Interviewer: An exposed beta strand offers backbone hydrogen bonds, but water can satisfy those too, so a binder must also suit the side chains around it. That is the problem posed by this site on the bacterial sensory rhodopsin transducer.

The target sequence is: MKKMIPDCYWPDSANGAYVSHEAVCVLNTNVDEVTVKLTLYFEDRAPLGGYRVKVPGERTKHIRLDKLLNENGDPIPKATPYAMVVECDKEVGIQYTRVDTTQADLAIATTMV

The starting minibinder, 65 residues long, is: GINERFELTDAEEFAEKIRLARRIMREALESGDTPGVNIIIILRNPDGGPVDLPQSLLDEIDRFQ

How do they meet?

Designer: The binder's second strand pairs with target residues Leu106 to Met112, with two helices alongside. All structures here, and all verdicts on whether binding rises, falls or holds, are computed rather than measured.

Interviewer: Are Leu53 to Val and Leu58 to Ile likely to make the binder stickier?

Designer: Yes, much stickier, by prediction. In a binder loop, Leu53 only grazes target Leu106, whereas Val53 nestles against it and Tyr18. Position 58, in the second helix, keeps touching target Tyr18, though binder Asp62 loses its hydrogen bond there. Binder Val51 gains a backbone bond to target Ala104. Snugger packing may explain the gain, and this pair becomes the working design.

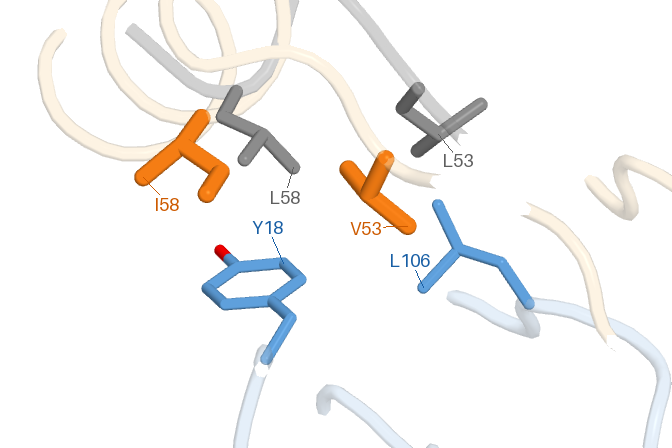
Leu53 to Val and Leu58 to Ile, old side chains gray and new ones orange, with target Tyr18 and Leu106 in blue. In every panel, a dashed line is a polar contact in that particular model; some don't hold up in repeat predictions, and the text doesn't count them.

Interviewer: In what direction, if any, would Leu43 to Asn and Gln65 to Ile move binding?

Designer: Downward, in the model. Asn43 keeps the strand's backbone bond to target Leu106. At the binder's tip, Ile65 lies against target Thr97 and Thr110 but gives up glutamine's hydrogen bonds to His21 and His62. Either that loss or the new polarity at 43 could be responsible.

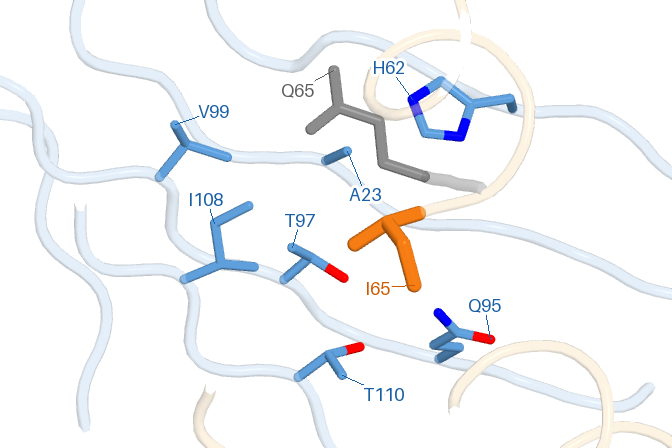
Gln65 to Ile, with target residues including His62, Thr97 and Thr110.

Interviewer: Do Leu29 to Ala and Ile41 to Leu improve, impair or maintain binding?

Designer: They are predicted to improve it. Ala29, in the first helix, largely withdraws from target Leu27 and Met112, while Leu41 adds side-chain contact with target Ile108 to its backbone pairing. Leucine's shape may fit better there, though the swaps aren't separated. Both join the working design.

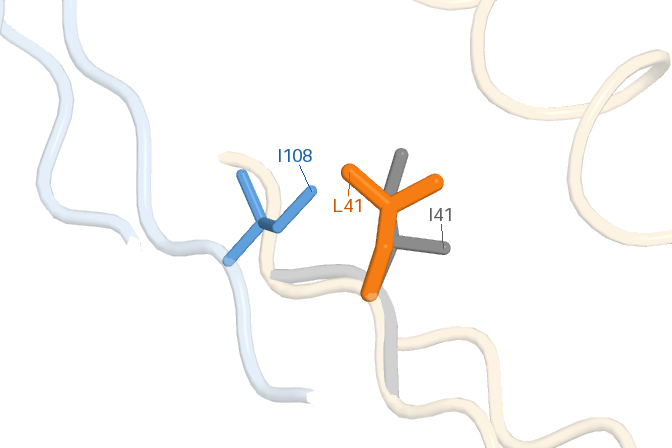
Ile41 to Leu beside target Ile108.

Interviewer: How do Val37 to Ile and Ile39 to Leu alter recognition of the target?

Designer: Predicted recognition is essentially unchanged. Both strand positions retain their backbone bonds. Leu39 gains packing against target Thr110 while binder Leu41 loses its own against Ile108, perhaps an even trade. Neither swap is kept.

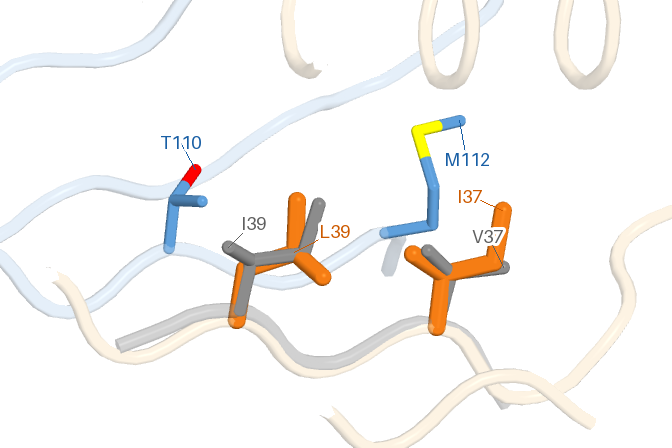
Val37 to Ile and Ile39 to Leu, with target Thr110 and Met112.

Interviewer: Would Val37 to Ile with Arg44 to Ser strengthen the grip?

Designer: No, computed binding stays roughly where it is. Ile37 meets target Met112 as valine does. Ser44 scarcely reaches target Asp105, which arginine leans on, suggesting that this contact at the strand's end matters little. The working design stands.

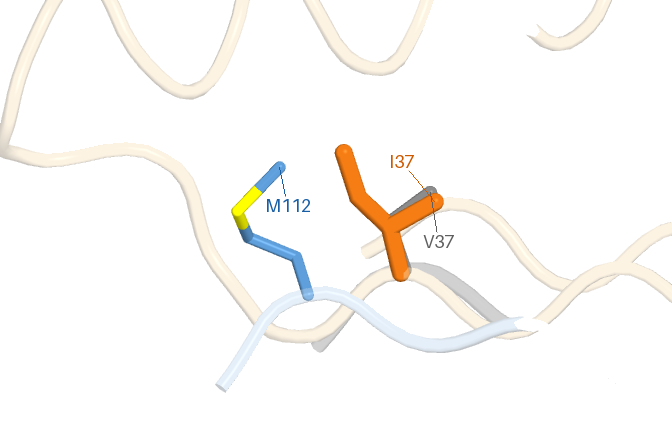
Val37 to Ile beside target Met112.

Interviewer: Is a candidate with Asn38 to Gly and Phe64 to Ile likely to be stickier?

Designer: No, its binding is expected to be about the same, and it is set aside. Gly38 loses the hydrogen bond to target Thr111. Ile64, in the second helix, keeps a backbone bond to target Gln95 but leaves Thr110. The contacts don't explain why these losses are tolerated.

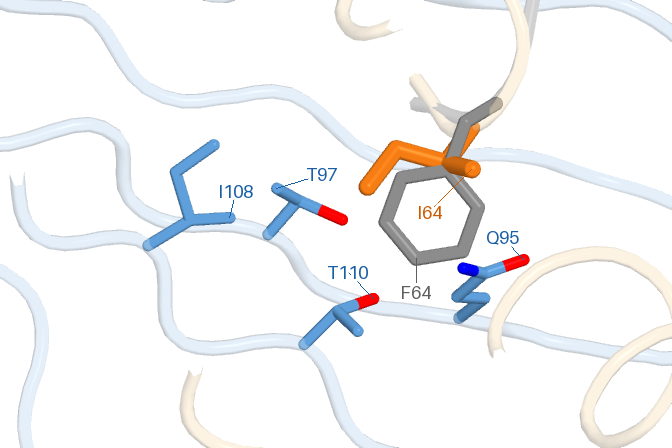
Phe64 to Ile, with target Gln95, Thr97, Ile108 and Thr110.

Interviewer: Which way, if any, would Ile42 to Phe and Arg44 to Tyr move binding?

Designer: It stays put in the prediction. Phe42 keeps contact with target Ala107 but not Asp105, while Tyr44 rests on Asp105 as arginine does. Aromatic rings seem to add nothing on this face of the strand, and neither is retained.

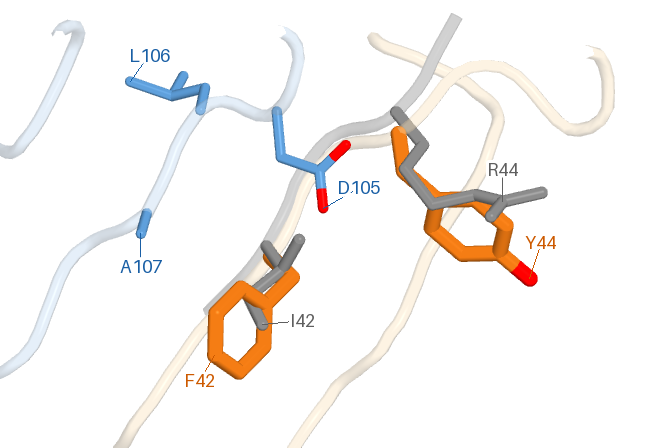
Ile42 to Phe and Arg44 to Tyr, with target Asp105, Leu106 and Ala107.

Interviewer: What is your estimate for Leu41 to Tyr with Ile61 to Val?

Designer: Predicted binding is severely impaired. Tyr41 still meets target Ile108, and Val61, in the second helix, still meets Tyr18 and Ile108, but binder Val53 parts from Tyr18. These contacts hardly explain so large a drop. A bulky polar ring may crowd the hydrophobic cluster, or the shorter valine may underfill it.

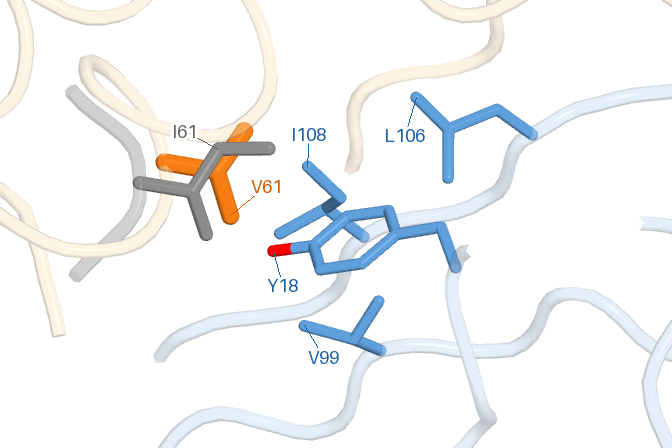
Ile61 to Val, with target Tyr18, Val99, Leu106 and Ile108.

Interviewer: How do Leu43 to Ser and Ile61 to Phe affect recognition?

Designer: Modelled recognition worsens greatly. In the working design, Leu43 lies against target Leu106, and Ile61 against Tyr18 and Ile108. This candidate cannot be placed reliably, so its contacts are unknown. Lost hydrophobic bulk at 43 and crowding at 61 are both plausible.

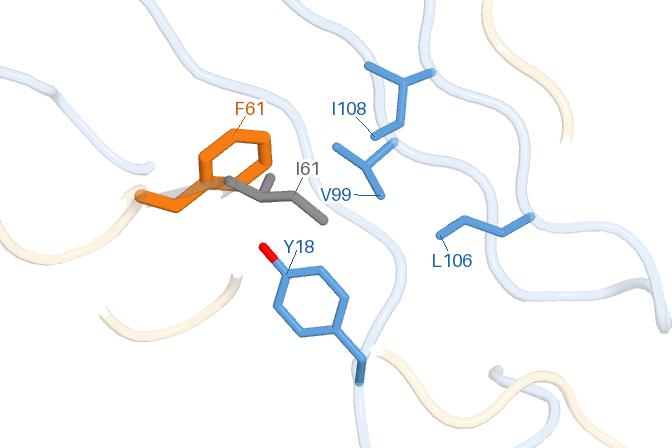
Ile61 to Phe, with target Tyr18, Val99, Leu106 and Ile108.

Interviewer: Would Glu30 to Leu and Phe64 to Leu tighten the grip?

Designer: Yes, they strengthen predicted binding. Glu30, in the first helix, has no stable partner on the target, whereas Leu30 reaches target Leu27, a natural hydrophobic match. Leu64 preserves phenylalanine's contacts with target Gln95 and Thr110. The added contact is a possible cause, but the gain belongs to the pair, and both enter the working design.

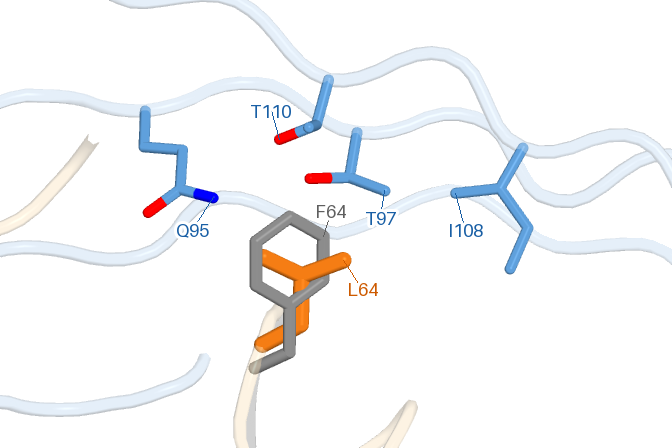
Phe64 to Leu, with target Gln95, Thr97, Ile108 and Thr110.

Interviewer: Are Leu30 to Ser and Ile42 to Trp likely to make it stickier?

Designer: No, it is predicted to be less sticky. Small, polar Ser30 only brushes target Leu27, and binder Thr34 slips off target Met112. Trp42 keeps isoleucine's contacts with target Asp105 and Ala107, so lost packing around position 30 is the likelier cause.

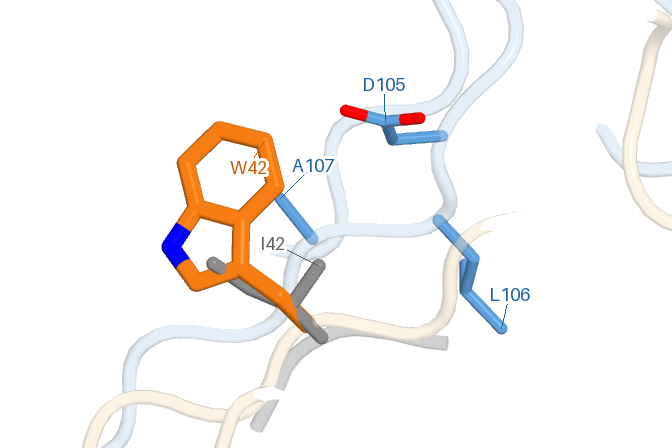
Ile42 to Trp, with target Asp105, Leu106 and Ala107.

Interviewer: Where would Leu41 to Phe and Leu43 to Ile take binding?

Designer: Steeply downward, as computed. Both keep their backbone bonds, Phe41 still touches target Ile108, and Ile43 packs against Leu106, while binder Met25 loses target Thr111. That leaves the size of the fall unexplained, though this face of the strand may be sensitive to side-chain shape.

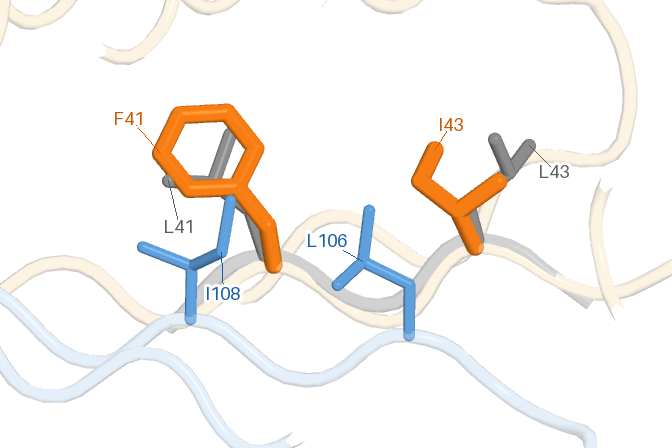
Leu41 to Phe and Leu43 to Ile, with target Leu106 and Ile108.

Interviewer: Would Phe14 to Val and Arg63 to Lys improve, impair or maintain binding?

Designer: They are expected to impair it. Phe14 extends from the first helix to target Leu106 and Ile108, whereas valine makes no lasting contact, and binder Leu41 also loses its packing there. Either residue at 63 merely skims target His62, so I suspect the missing ring.

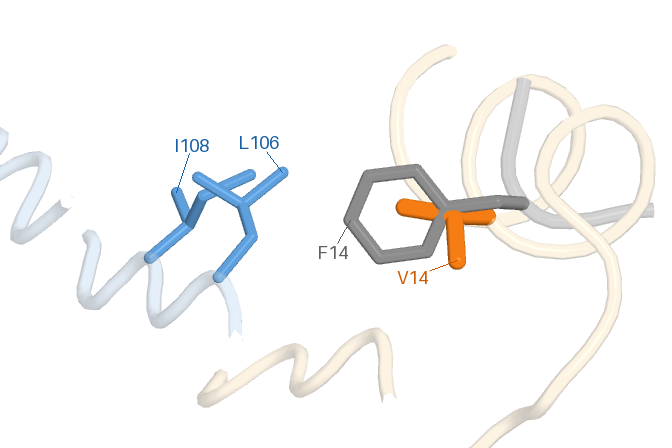
Phe14 to Val, with target Leu106 and Ile108.

Interviewer: What do Arg26 to Phe and Asp62 to Lys do to recognition?

Designer: It worsens in the model. Arg26, in the first helix, hardly meets the target, and Phe26 gains contact with target Leu27. However, Lys62 forfeits aspartate's salt bridge to target Arg64, and binder Asn38 loses its bond to Thr111. The charge reversal may outweigh the new packing.

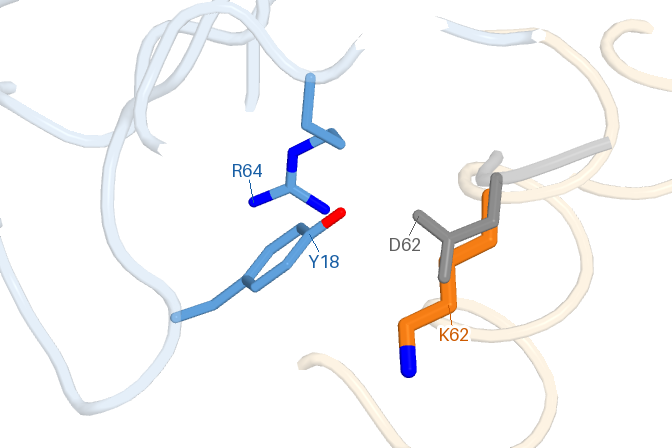
Asp62 to Lys, with target Tyr18 and Arg64.

Interviewer: Would Pro50 to Trp and Leu64 to Ser strengthen the hold?

Designer: No, the predicted hold is far weaker. The working design sets loop residue Pro50 against target Asn15 and Leu64 against Thr110, but no trustworthy arrangement emerges for this candidate. Tryptophan might be too large for the loop, or serine too small and polar to replace leucine.

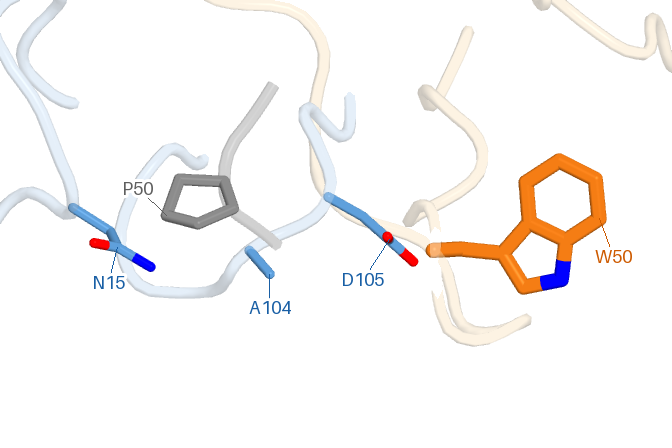
Pro50 to Trp, with the candidate laid onto the working design's pose beside target Asn15, Ala104 and Asp105.

Interviewer: Are Thr34 to Ser and Pro50 to Ala likely to add stickiness?

Designer: No, it is predicted to stay about level. Ser34 lets go of target Met112, while Ala50 keeps proline's contact with target Asn15. Both loop positions appear to accept smaller residues, but the working design stays as it is.

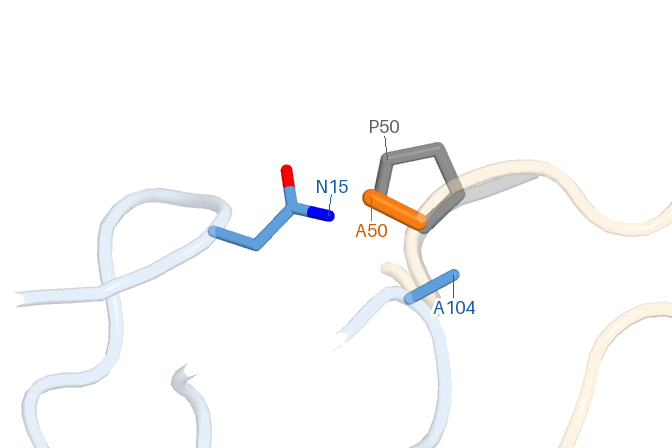
Pro50 to Ala, with target Asn15 and Ala104.

Interviewer: In what direction, if any, would Asn38 to Tyr and Ile42 to Trp shift binding?

Designer: In no real direction, by prediction, so neither is adopted. Tyr38 trades a hydrogen bond to target Thr111 for packing against it, and Trp42 again keeps target Asp105 and Ala107. This supports the idea that Ser30 causes the decline in the other Trp42 candidate.

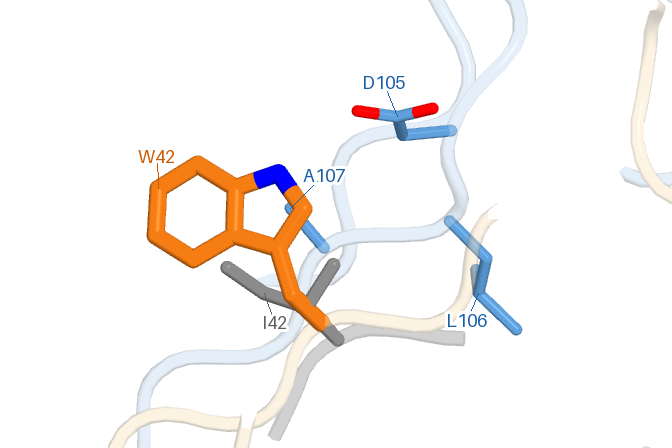
Ile42 to Trp beside target Asp105, Leu106 and Ala107.

Interviewer: What do you estimate for Leu43 to Gly with Leu64 to Ala?

Designer: Computed binding is greatly impaired. Gly43 keeps its backbone bond to target Leu106, but Ala64 leaves target Gln95 and Thr110 for Lys61 and His62. Binder Leu41 and Ile42 lose packing as new contacts appear elsewhere. Removing both leucine side chains seems to let the binder shift.

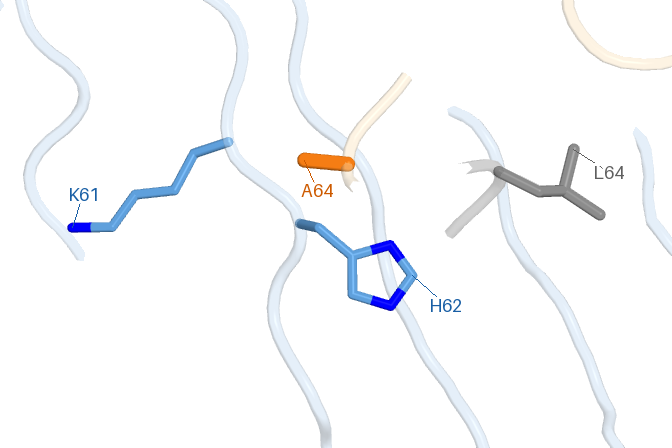
Leu64 to Ala, with the old binder laid onto the new pose beside target Lys61 and His62.

Interviewer: Which design comes out best overall?

Designer: The one carrying Ala29, Leu30, Leu41, Val53, Ile58 and Leu64. It is predicted to bind far better than the start, with a confidently modelled interface.

Its sequence is: GINERFELTDAEEFAEKIRLARRIMREAALSGDTPGVNIILILRNPDGGPVDVPQSLIDEIDRLQ

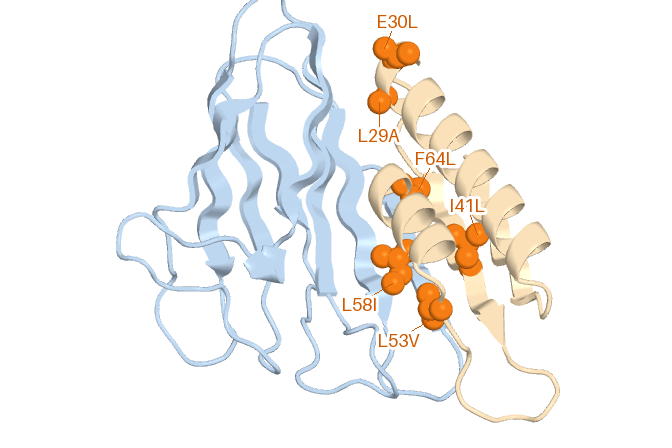
The whole final complex, target pale blue and binder pale orange, with side chains that differ from the start as orange spheres.

Interviewer: So what does this target want from a binder?

Designer: The predictions favor a strand paired through binder positions 37, 39, 41 and 43, surrounded by well-fitted hydrophobic side chains. Binder Phe14, Leu41, Val53, Ile58 and Ile61 cover the target patch of Tyr18, Leu106 and Ile108. Binder Met25 and a sizeable nonpolar residue at 64 sit by target Thr110, and Leu30 reaches target Leu27. Among polar groups, they favor an acid at 62 facing target Arg64, and Gln65 bonding to target His21.

Binder positions 38, 42 and 44 look permissive. Because the swaps come in pairs, individual blame is uncertain, but the predictions argue against aromatic rings at 41, replacing Leu43 or Ile61, small residues at 14, 30 or 64, great bulk at 50, and a positive charge at 62.